# Fitting a minibinder to the edge of a β-sheet

How does a small protein grip a surface that mixes exposed backbone, greasy side chains and charges of both signs? That is the problem posed by this site, made mostly of β-strands, on a bacterial MaoC-like domain-containing protein. Every structure and outcome here is a computed prediction, untested by experiment.

Target sequence: MTTKAHEAEPRYFSSLRLGEKHVSAGRTVTEADIVLFAGLSGDFNSLHTDDEWVRANTGYRRRIAHGLLVLAMSSGLRTPGLDQLHVLGFLNTERAMVAPTYPGDTLYVTQMITALRPSRSRPGAGIVTIEVETATQDGTVVQRGTDVLLVGGKDES

Starting binder, 84 residues: GKKLDERIYTFPLVNKKGIRLLKLKVIIEEDDLDDGYVLATLTLTMKRKSGKIITKDHKFVFPSIDEVTEAQVKEIASQALDMI

Computed backbone of the complex, before any changes:
């Protein structure tokens, strides 16, 4: 076994640069995803479950995905360049929910590194702030915000 | 934090959608942590092909004010412009 093409190298804190931008592949949000997330989360609000209620009580054209489902999908989308990051902790997340996501929309996530701060308590590790923007296939931004991660150094692997 | 500096640039940047940077304003402030880091708020004023003017802010934390160089902010502005 001699090929290194089978294993992606971890990205450690020291390899990161301010301003790096990475874009994910797409993921289509399905009605099944919304039903499963309602079951997982216990959130059966009519916004996500009842098209007749939505048409009668909101300006949306049909039920919408949970904001937290879209957040979870944005966290799980593989973004080449950052998908091998040596993450030791997920410290904070913030999102503005700026537009609805409908069943059938395809999500794309853009991540940009906006802060890199060495850890005082874990040599080689650091705190990474990532600006996150989630958009649909037509360029509509549905969420924007930040993630804060603890990323390890090579000696902490 | 305390404002330390303000800079304005007119880099000739355009992304592949034809969105053109008109002005980049950079406001540099002390960060909330007492360790010499600075918060740079980059405000991009841009023009779409349609002529519509749009503005977007991005905040970056640099290790020091000396690290907020023209070359660095130009590169960051280019990356941010490509997000639009």
């Amino acid at each position: 076994m001699t090929t290194k093409a089978h294993e992606a190298e971890p990205r450690y804190f020291s390899s990161l640069r301010l301003g790096e931008k990475h874009v994910s592949a797409g993921r289509t949000v399905t009605e099944a995803d919304i039903v499963l997330f309602a079951g997982l989360s216990g959130d059966f609000n009519s916004l996500h479950t009842d098209d007749e209620w939505v048409r009668a009580n909101t300006g949306y054209r049909r039920r919408i995905a949970h904001g937290l489902l879209v957040l979870a999908m944005s966290s799980g989308l593989r973004t080449p360049g950052l998908d091998q990051l040596h993450v030791l902790g997920f410290l904070n997340t913030e999102r503005a929910m700026v537009a609805p996501t409908y069943p059938g929309d395809t999500l794309y996530v853009t991540q940009m590194i906006t802060a890199l701060r060495p850890s005082r308590s874990r040599p080689g590790a650091g705190i990474v702030t990532i600006e996150v923007e989630t958009a649909t296939q037509d360029g509509t931004v549905v969420q924007r915000g930040t993630d804060v991660l603890l990323v390890g150094g090579k000696d902490e692997s | 934090g305390k404002k330390l500096d303000e800079r304005i640039y007119t880099f000739p940047l355009v992304n592949k959608k034809g969105i053109r940077l008109l002005k980049l304003k950079v406001i540099i402030e002390e960060d909330d942590l007492d360790d010499g880091y600075v918060l740079a708020t980059l405000t991009l004023t841009m023009k779409r092909k349609s002529g519509k003017i749009i503005t977007k802010d991005h905040k970056f934390v640099f290790p020091s004010i000396d690290e907020v160089t023209e070359a660095q902010v130009k590169e960051i502005a280019s990356q941010a412009l490509d997000m639009i």

Each mutant is made from, and compared with, the best design so far, called the template.

## 1. L33P and D82E

Binder loop residue L33 grazes target R117, while D82, on the binder's helix, rests against target K21. Which word fits this mutant's predicted binding: stronger or weaker?

Result: Weaker. The mutant cannot be placed reliably on the target, and neither substitution can be blamed alone.

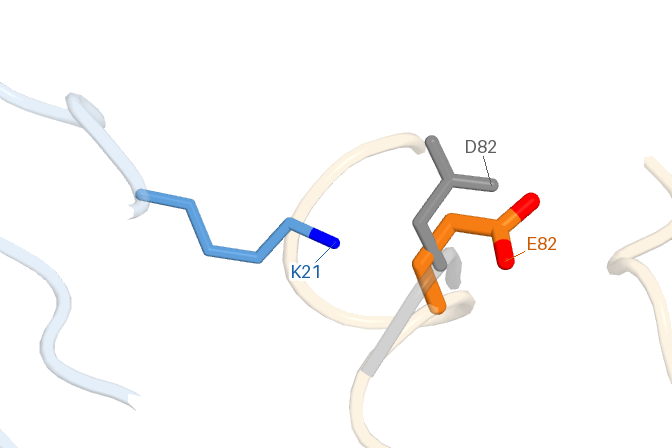
D82E beside target K21, with the old side chain gray, the new one orange and target residues blue. The close-ups each come from a single predicted structure, whose polar contacts are dashed; the text follows the consensus of the predictions, so the two can differ.

## 2. F62I

F62, on the binder's fourth strand, touches target L18. True or false: the F62I mutant and the template are predicted to bind about equally?

Result: False; the mutant is predicted to bind worse, and its pose is uncertain. Isoleucine is also hydrophobic, so the ring's shape or reach probably matters.

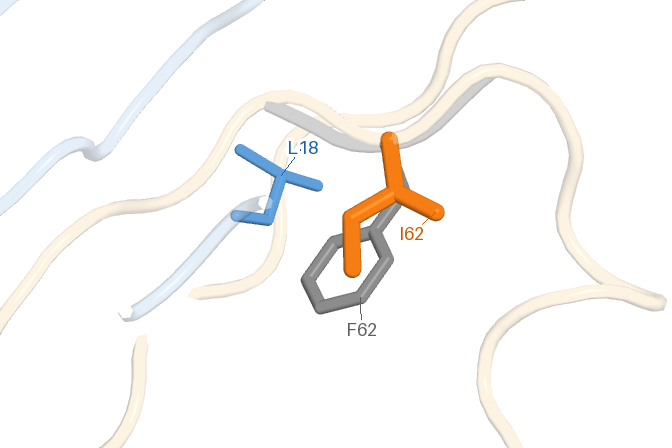
F62I beside target L18.

## 3. D31S

Binder loop residue D31 forms a salt bridge with target R117. What does D31S do to predicted affinity?

Result: It lowers it sharply, leaving no dependable pose. Neutral serine cannot replace the charge pairing, which may anchor this loop.

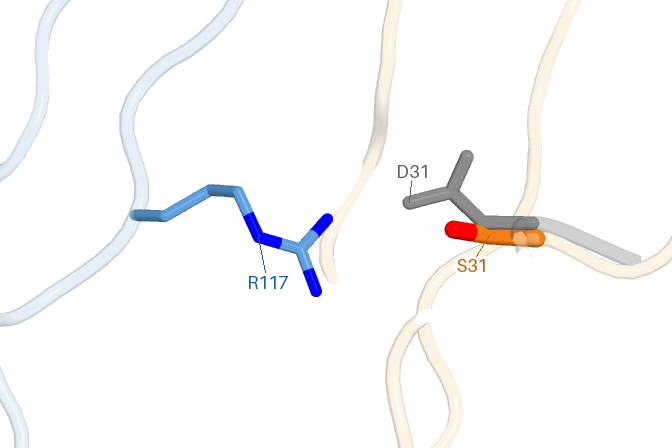
D31S beside target R117.

## 4. F60L

F60, on the binder's fourth strand, lies against target M112 and T114. Would you expect better or worse binding after F60L?

Result: Far worse, by prediction, with no clear docking arrangement. Leucine may be too small to cover the surface that the flat ring spans.

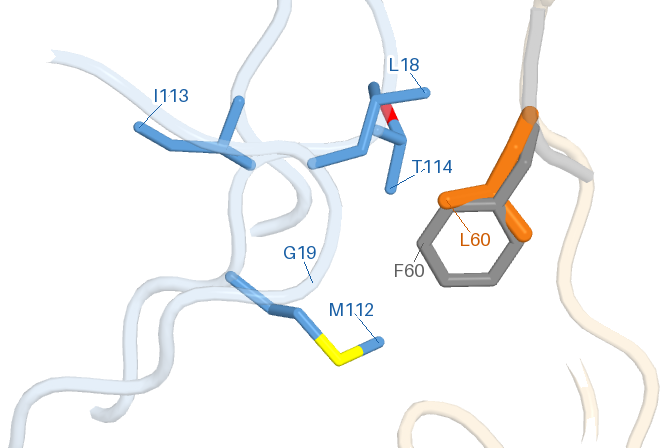
F60L among target L18, M112 and T114.

## 5. H58F and Q72T

Binder strand residue H58 touches target M112 and hydrogen-bonds to target E131; binder helix residue Q72 skims target L18. With H58F and Q72T, how would the binder fare?

Result: Likely worse than the template, and its placement is unresolved. Phenylalanine cannot make histidine's hydrogen bond, but Q72T may also contribute.

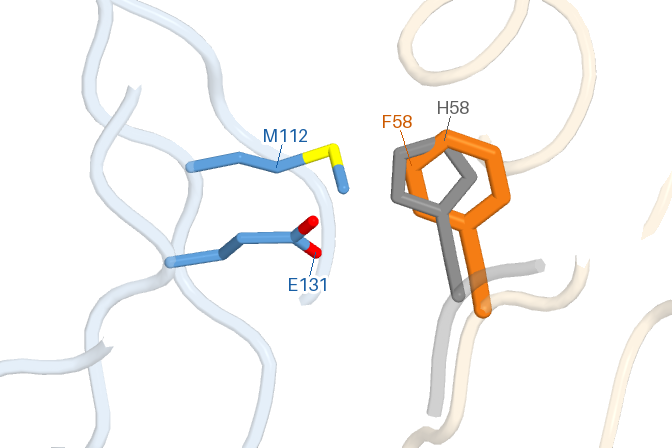
H58F beside target M112 and E131.

## 6. F60R

Arginine replaces binder F60, the ring over target M112 and T114. Judge this mutant: does predicted binding drop?

Result: Yes, steeply, and no trustworthy pose emerges. Since greasy leucine and long, charged arginine both fare badly, this spot seems to need a broad hydrophobic face.

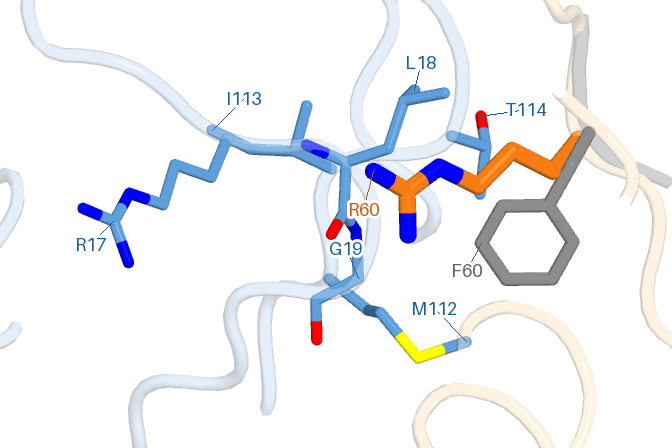
F60R among target L18, M112 and T114.

## 7. Y37D and M83Y

Binder loop residue Y37 leans on target R117, and binder helix residue M83 meets target K21, T110 and M112. Is predicted binding stronger or weaker with Y37D and M83Y?

Result: Weaker, with no reliable contacts to inspect. Aspartate gives up the ring beside R117, and tyrosine may fit poorly where flexible methionine sits; either could be responsible.

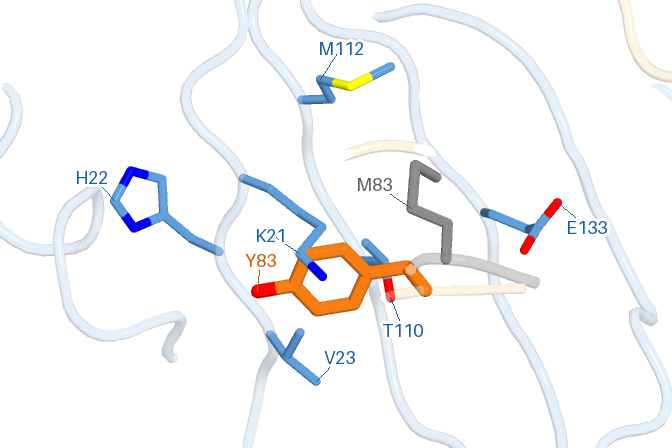
M83Y among target K21, T110, M112 and E133.

## 8. Y37W and M83T

Tryptophan now replaces binder Y37 beside target R117, and threonine replaces binder M83 over target K21, T110 and M112. True or false: predicted binding stays about the same?

Result: False; it is predicted to weaken, and the pose is again unsettled. Both paired mutants remove methionine, which may suggest that its reach matters, but both also alter Y37.

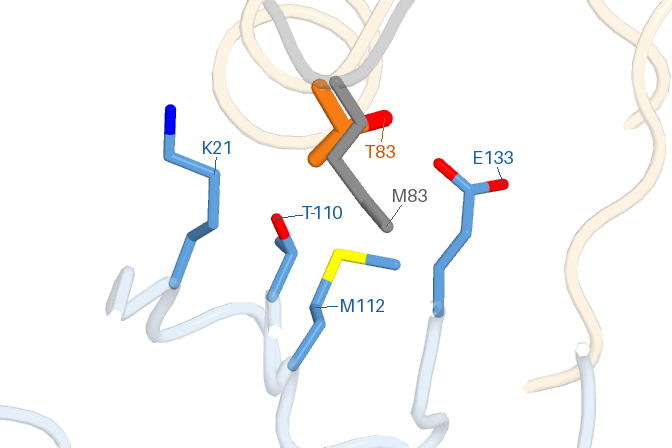
M83T among target K21, T110, M112 and E133.

## 9. Q79N

Binder helix residue Q79 rests on target K21. What does shortening it with Q79N do to predicted affinity?

Result: It raises it greatly, and this mutant becomes the template. N79 keeps the K21 contact and hydrogen-bonds to the backbone of target G19. Binder A80 now meets target M112, and binder M83 reaches target E131. The shorter amide probably lets the helix settle more snugly against the sheet.

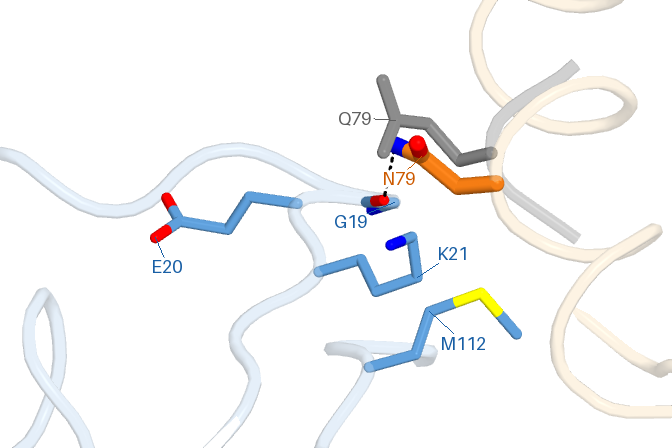
Q79N among target G19, E20, K21 and M112.

## 10. K56R

In the template, binder strand residue K56 sits near target R144, another positive charge. Would modelled binding be better or worse after K56R?

Result: Worse, apparently. The like charges remain close, while binder I76, A80 and M83 lose contact with target L18, M112 and E131, respectively. The bulkier arginine may nudge the helix out of position.

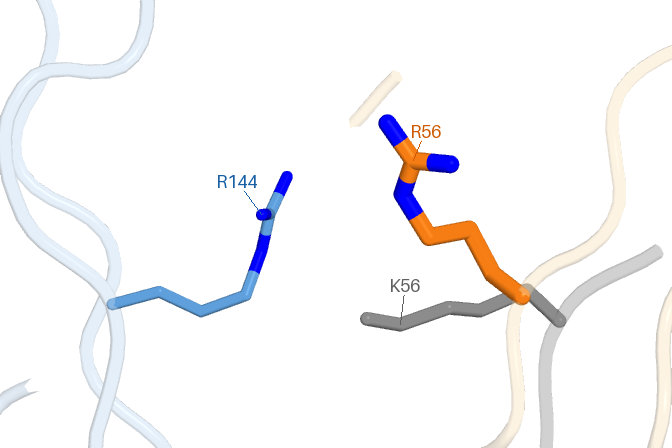
K56R beside target R144.

## 11. N79M and A80D

Binder N79 hydrogen-bonds to target G19 and touches K21, while binder A80 contacts target M112. Were the binder to carry N79M and A80D, how would it fare?

Result: Likely worse than the template. M79 lies against target G19 and E20 without the hydrogen bond. D80 forms a salt bridge and a backbone hydrogen bond with target K21, but binder D82 loses its own bridge there. The new charge pair seems merely to replace an old one, though the two substitutions' effects cannot be separated.

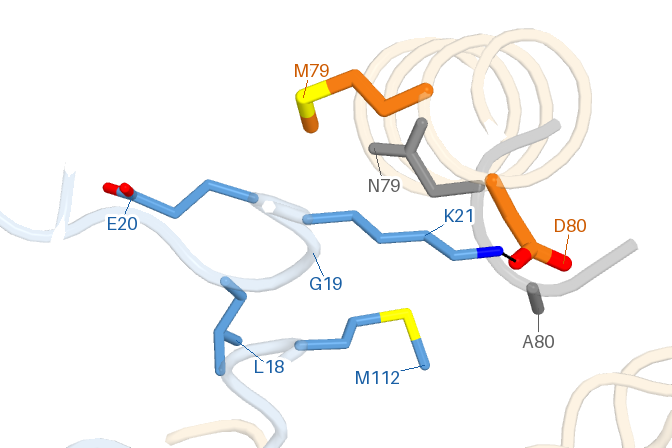
N79M and A80D among target G19, E20, K21 and M112.

## 12. D35P and K56R

Binder loop residue D35 forms a salt bridge with target R117, and binder K56 neighbors target R144. Judge D35P together with K56R: does predicted binding drop?

Result: No, it climbs, and both substitutions enter the template. P35 only brushes target R120, but binder D34 now forms salt bridges with target R117 and R120. Binder V61 gains contact with R117 as binder Y37 loses it, and R56 stays near target R144. Because K56R alone is unfavorable, the gain probably comes from proline reshaping the loop to present D34.

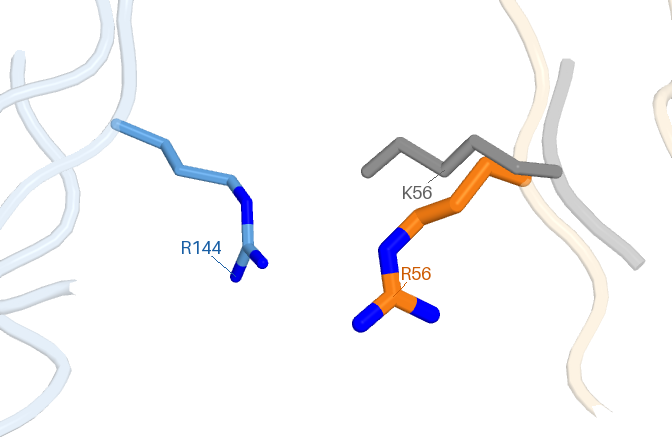
K56R, made alongside D35P, beside target R144.

## 13. R56W

Tryptophan replaces binder R56, whose positive charge lies close to target R144. Pick the word for predicted binding: stronger or weaker?

Result: Much weaker. W56 makes only glancing contact with target E131, E133 and R144. The contacts do not explain so large a loss, but removing a like charge evidently guarantees nothing.

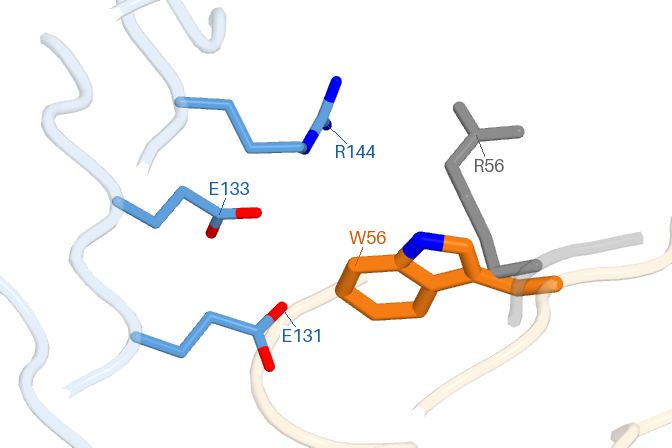
R56W near target E131, E133 and R144.

## 14. L33Y

Binder L33 now lies against target R117 and makes a backbone hydrogen bond to target R120. True or false: L33Y leaves predicted binding about equal?

Result: False; the mutant is expected to bind worse. Y33 still touches R117, but the hydrogen bond disappears, perhaps because the larger side chain shifts the loop.

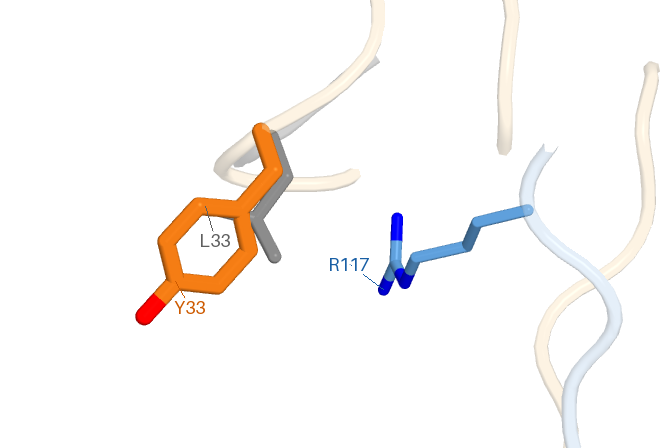
L33Y beside target R117.

## 15. I84N

I84, at the binder's C-terminus, scarcely reaches target E133. What does I84N do to computed affinity?

Result: It raises it, and N84 joins the template. The residue now makes a backbone hydrogen bond to E133. A polar end plausibly settles beside this charged patch more easily than a greasy one.

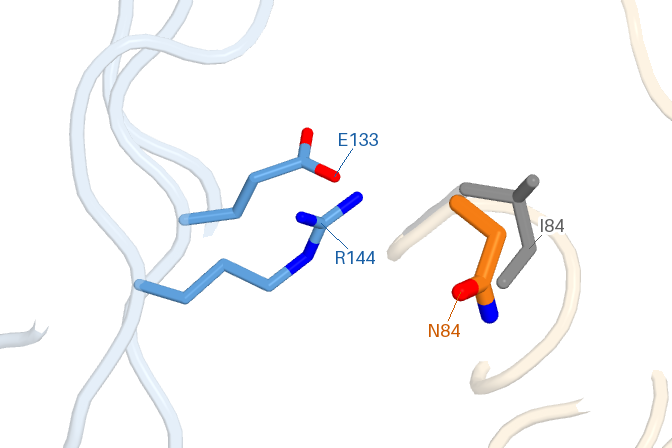
I84N near target E133 and R144.

## 16. F62R

The ring of binder F62 sits against target L18. Would you expect better or worse binding after F62R?

Result: Far worse in the prediction, with no convincing pose. A charged group is presumably a poor partner for leucine, and the isoleucine mutant also points to a preference for the ring.

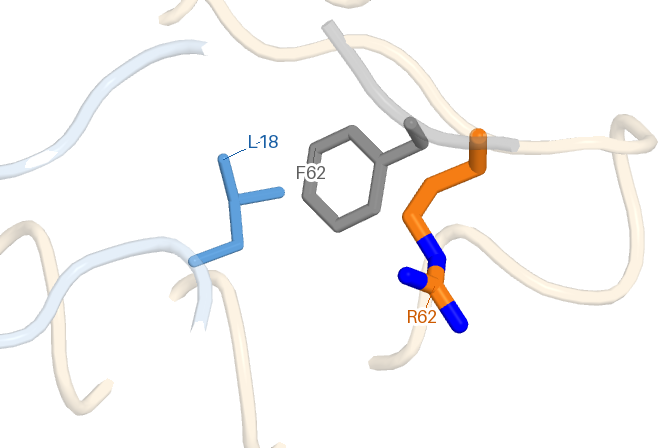
F62R beside target L18.

## 17. V61M and D82N

Binder V61 hydrogen-bonds to target T114, backbone to backbone, and touches target A115 and R117. Binder D82 forms a salt bridge with target K21. How would a binder carrying V61M and D82N fare?

Result: Likely far worse than the template. M61 keeps the backbone bond and the A115 contact but loses R117, while N82 touches K21 without a salt bridge. Binder L33 and M83 also part from target R117 and V132, respectively. Lost charge pairing, disturbed packing or both could account for the fall.

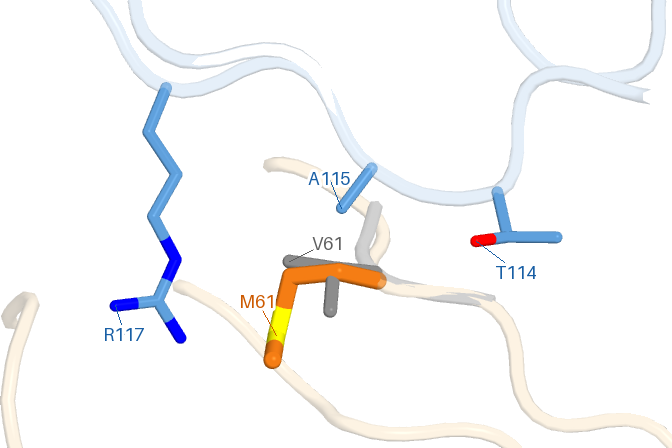
V61M beside target T114, A115 and R117.

## What this target wants

The best design is mutant 15, which carries D35P, K56R, Q79N and I84N. It is predicted to bind far better than the start, with a confidently modelled interface.

Final sequence: GKKLDERIYTFPLVNKKGIRLLKLKVIIEEDDLDPGYVLATLTLTMKRKSGKIITRDHKFVFPSIDEVTEAQVKEIASNALDMN

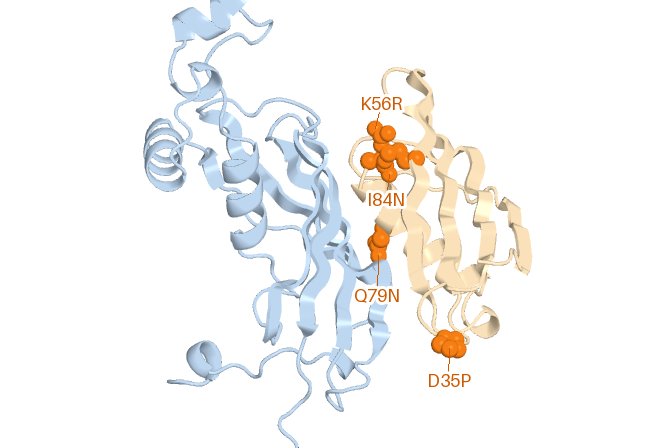
The final complex, with the target pale blue, the binder pale orange and side chains that differ from the start as orange spheres.

At the center, the predictions favor a binder strand that pairs with target T114 through the backbone of V61. On either side, aromatic F60 and F62 cover the patch formed by target L18, M112 and T114, while binder H58 offers a hydrogen bond to target E131.

Along the binder's helix, they favor a short amide at 79 to reach the backbone of target G19, and a polar residue just beyond the helix at 84, beside target E133. The best design also keeps small A80 and flexible M83 against target M112, and acidic D82 against target K21, although none of these is tested alone. In the binder's loop, the predictions favor acidic D31 and D34 facing target R117, with D34 also reaching R120, flanked by leucine at 33 and proline at 35.

They disfavor trading either central phenylalanine for a smaller or positively charged side chain, removing the charge at binder position 31, and placing bulky rings at 33 or 56.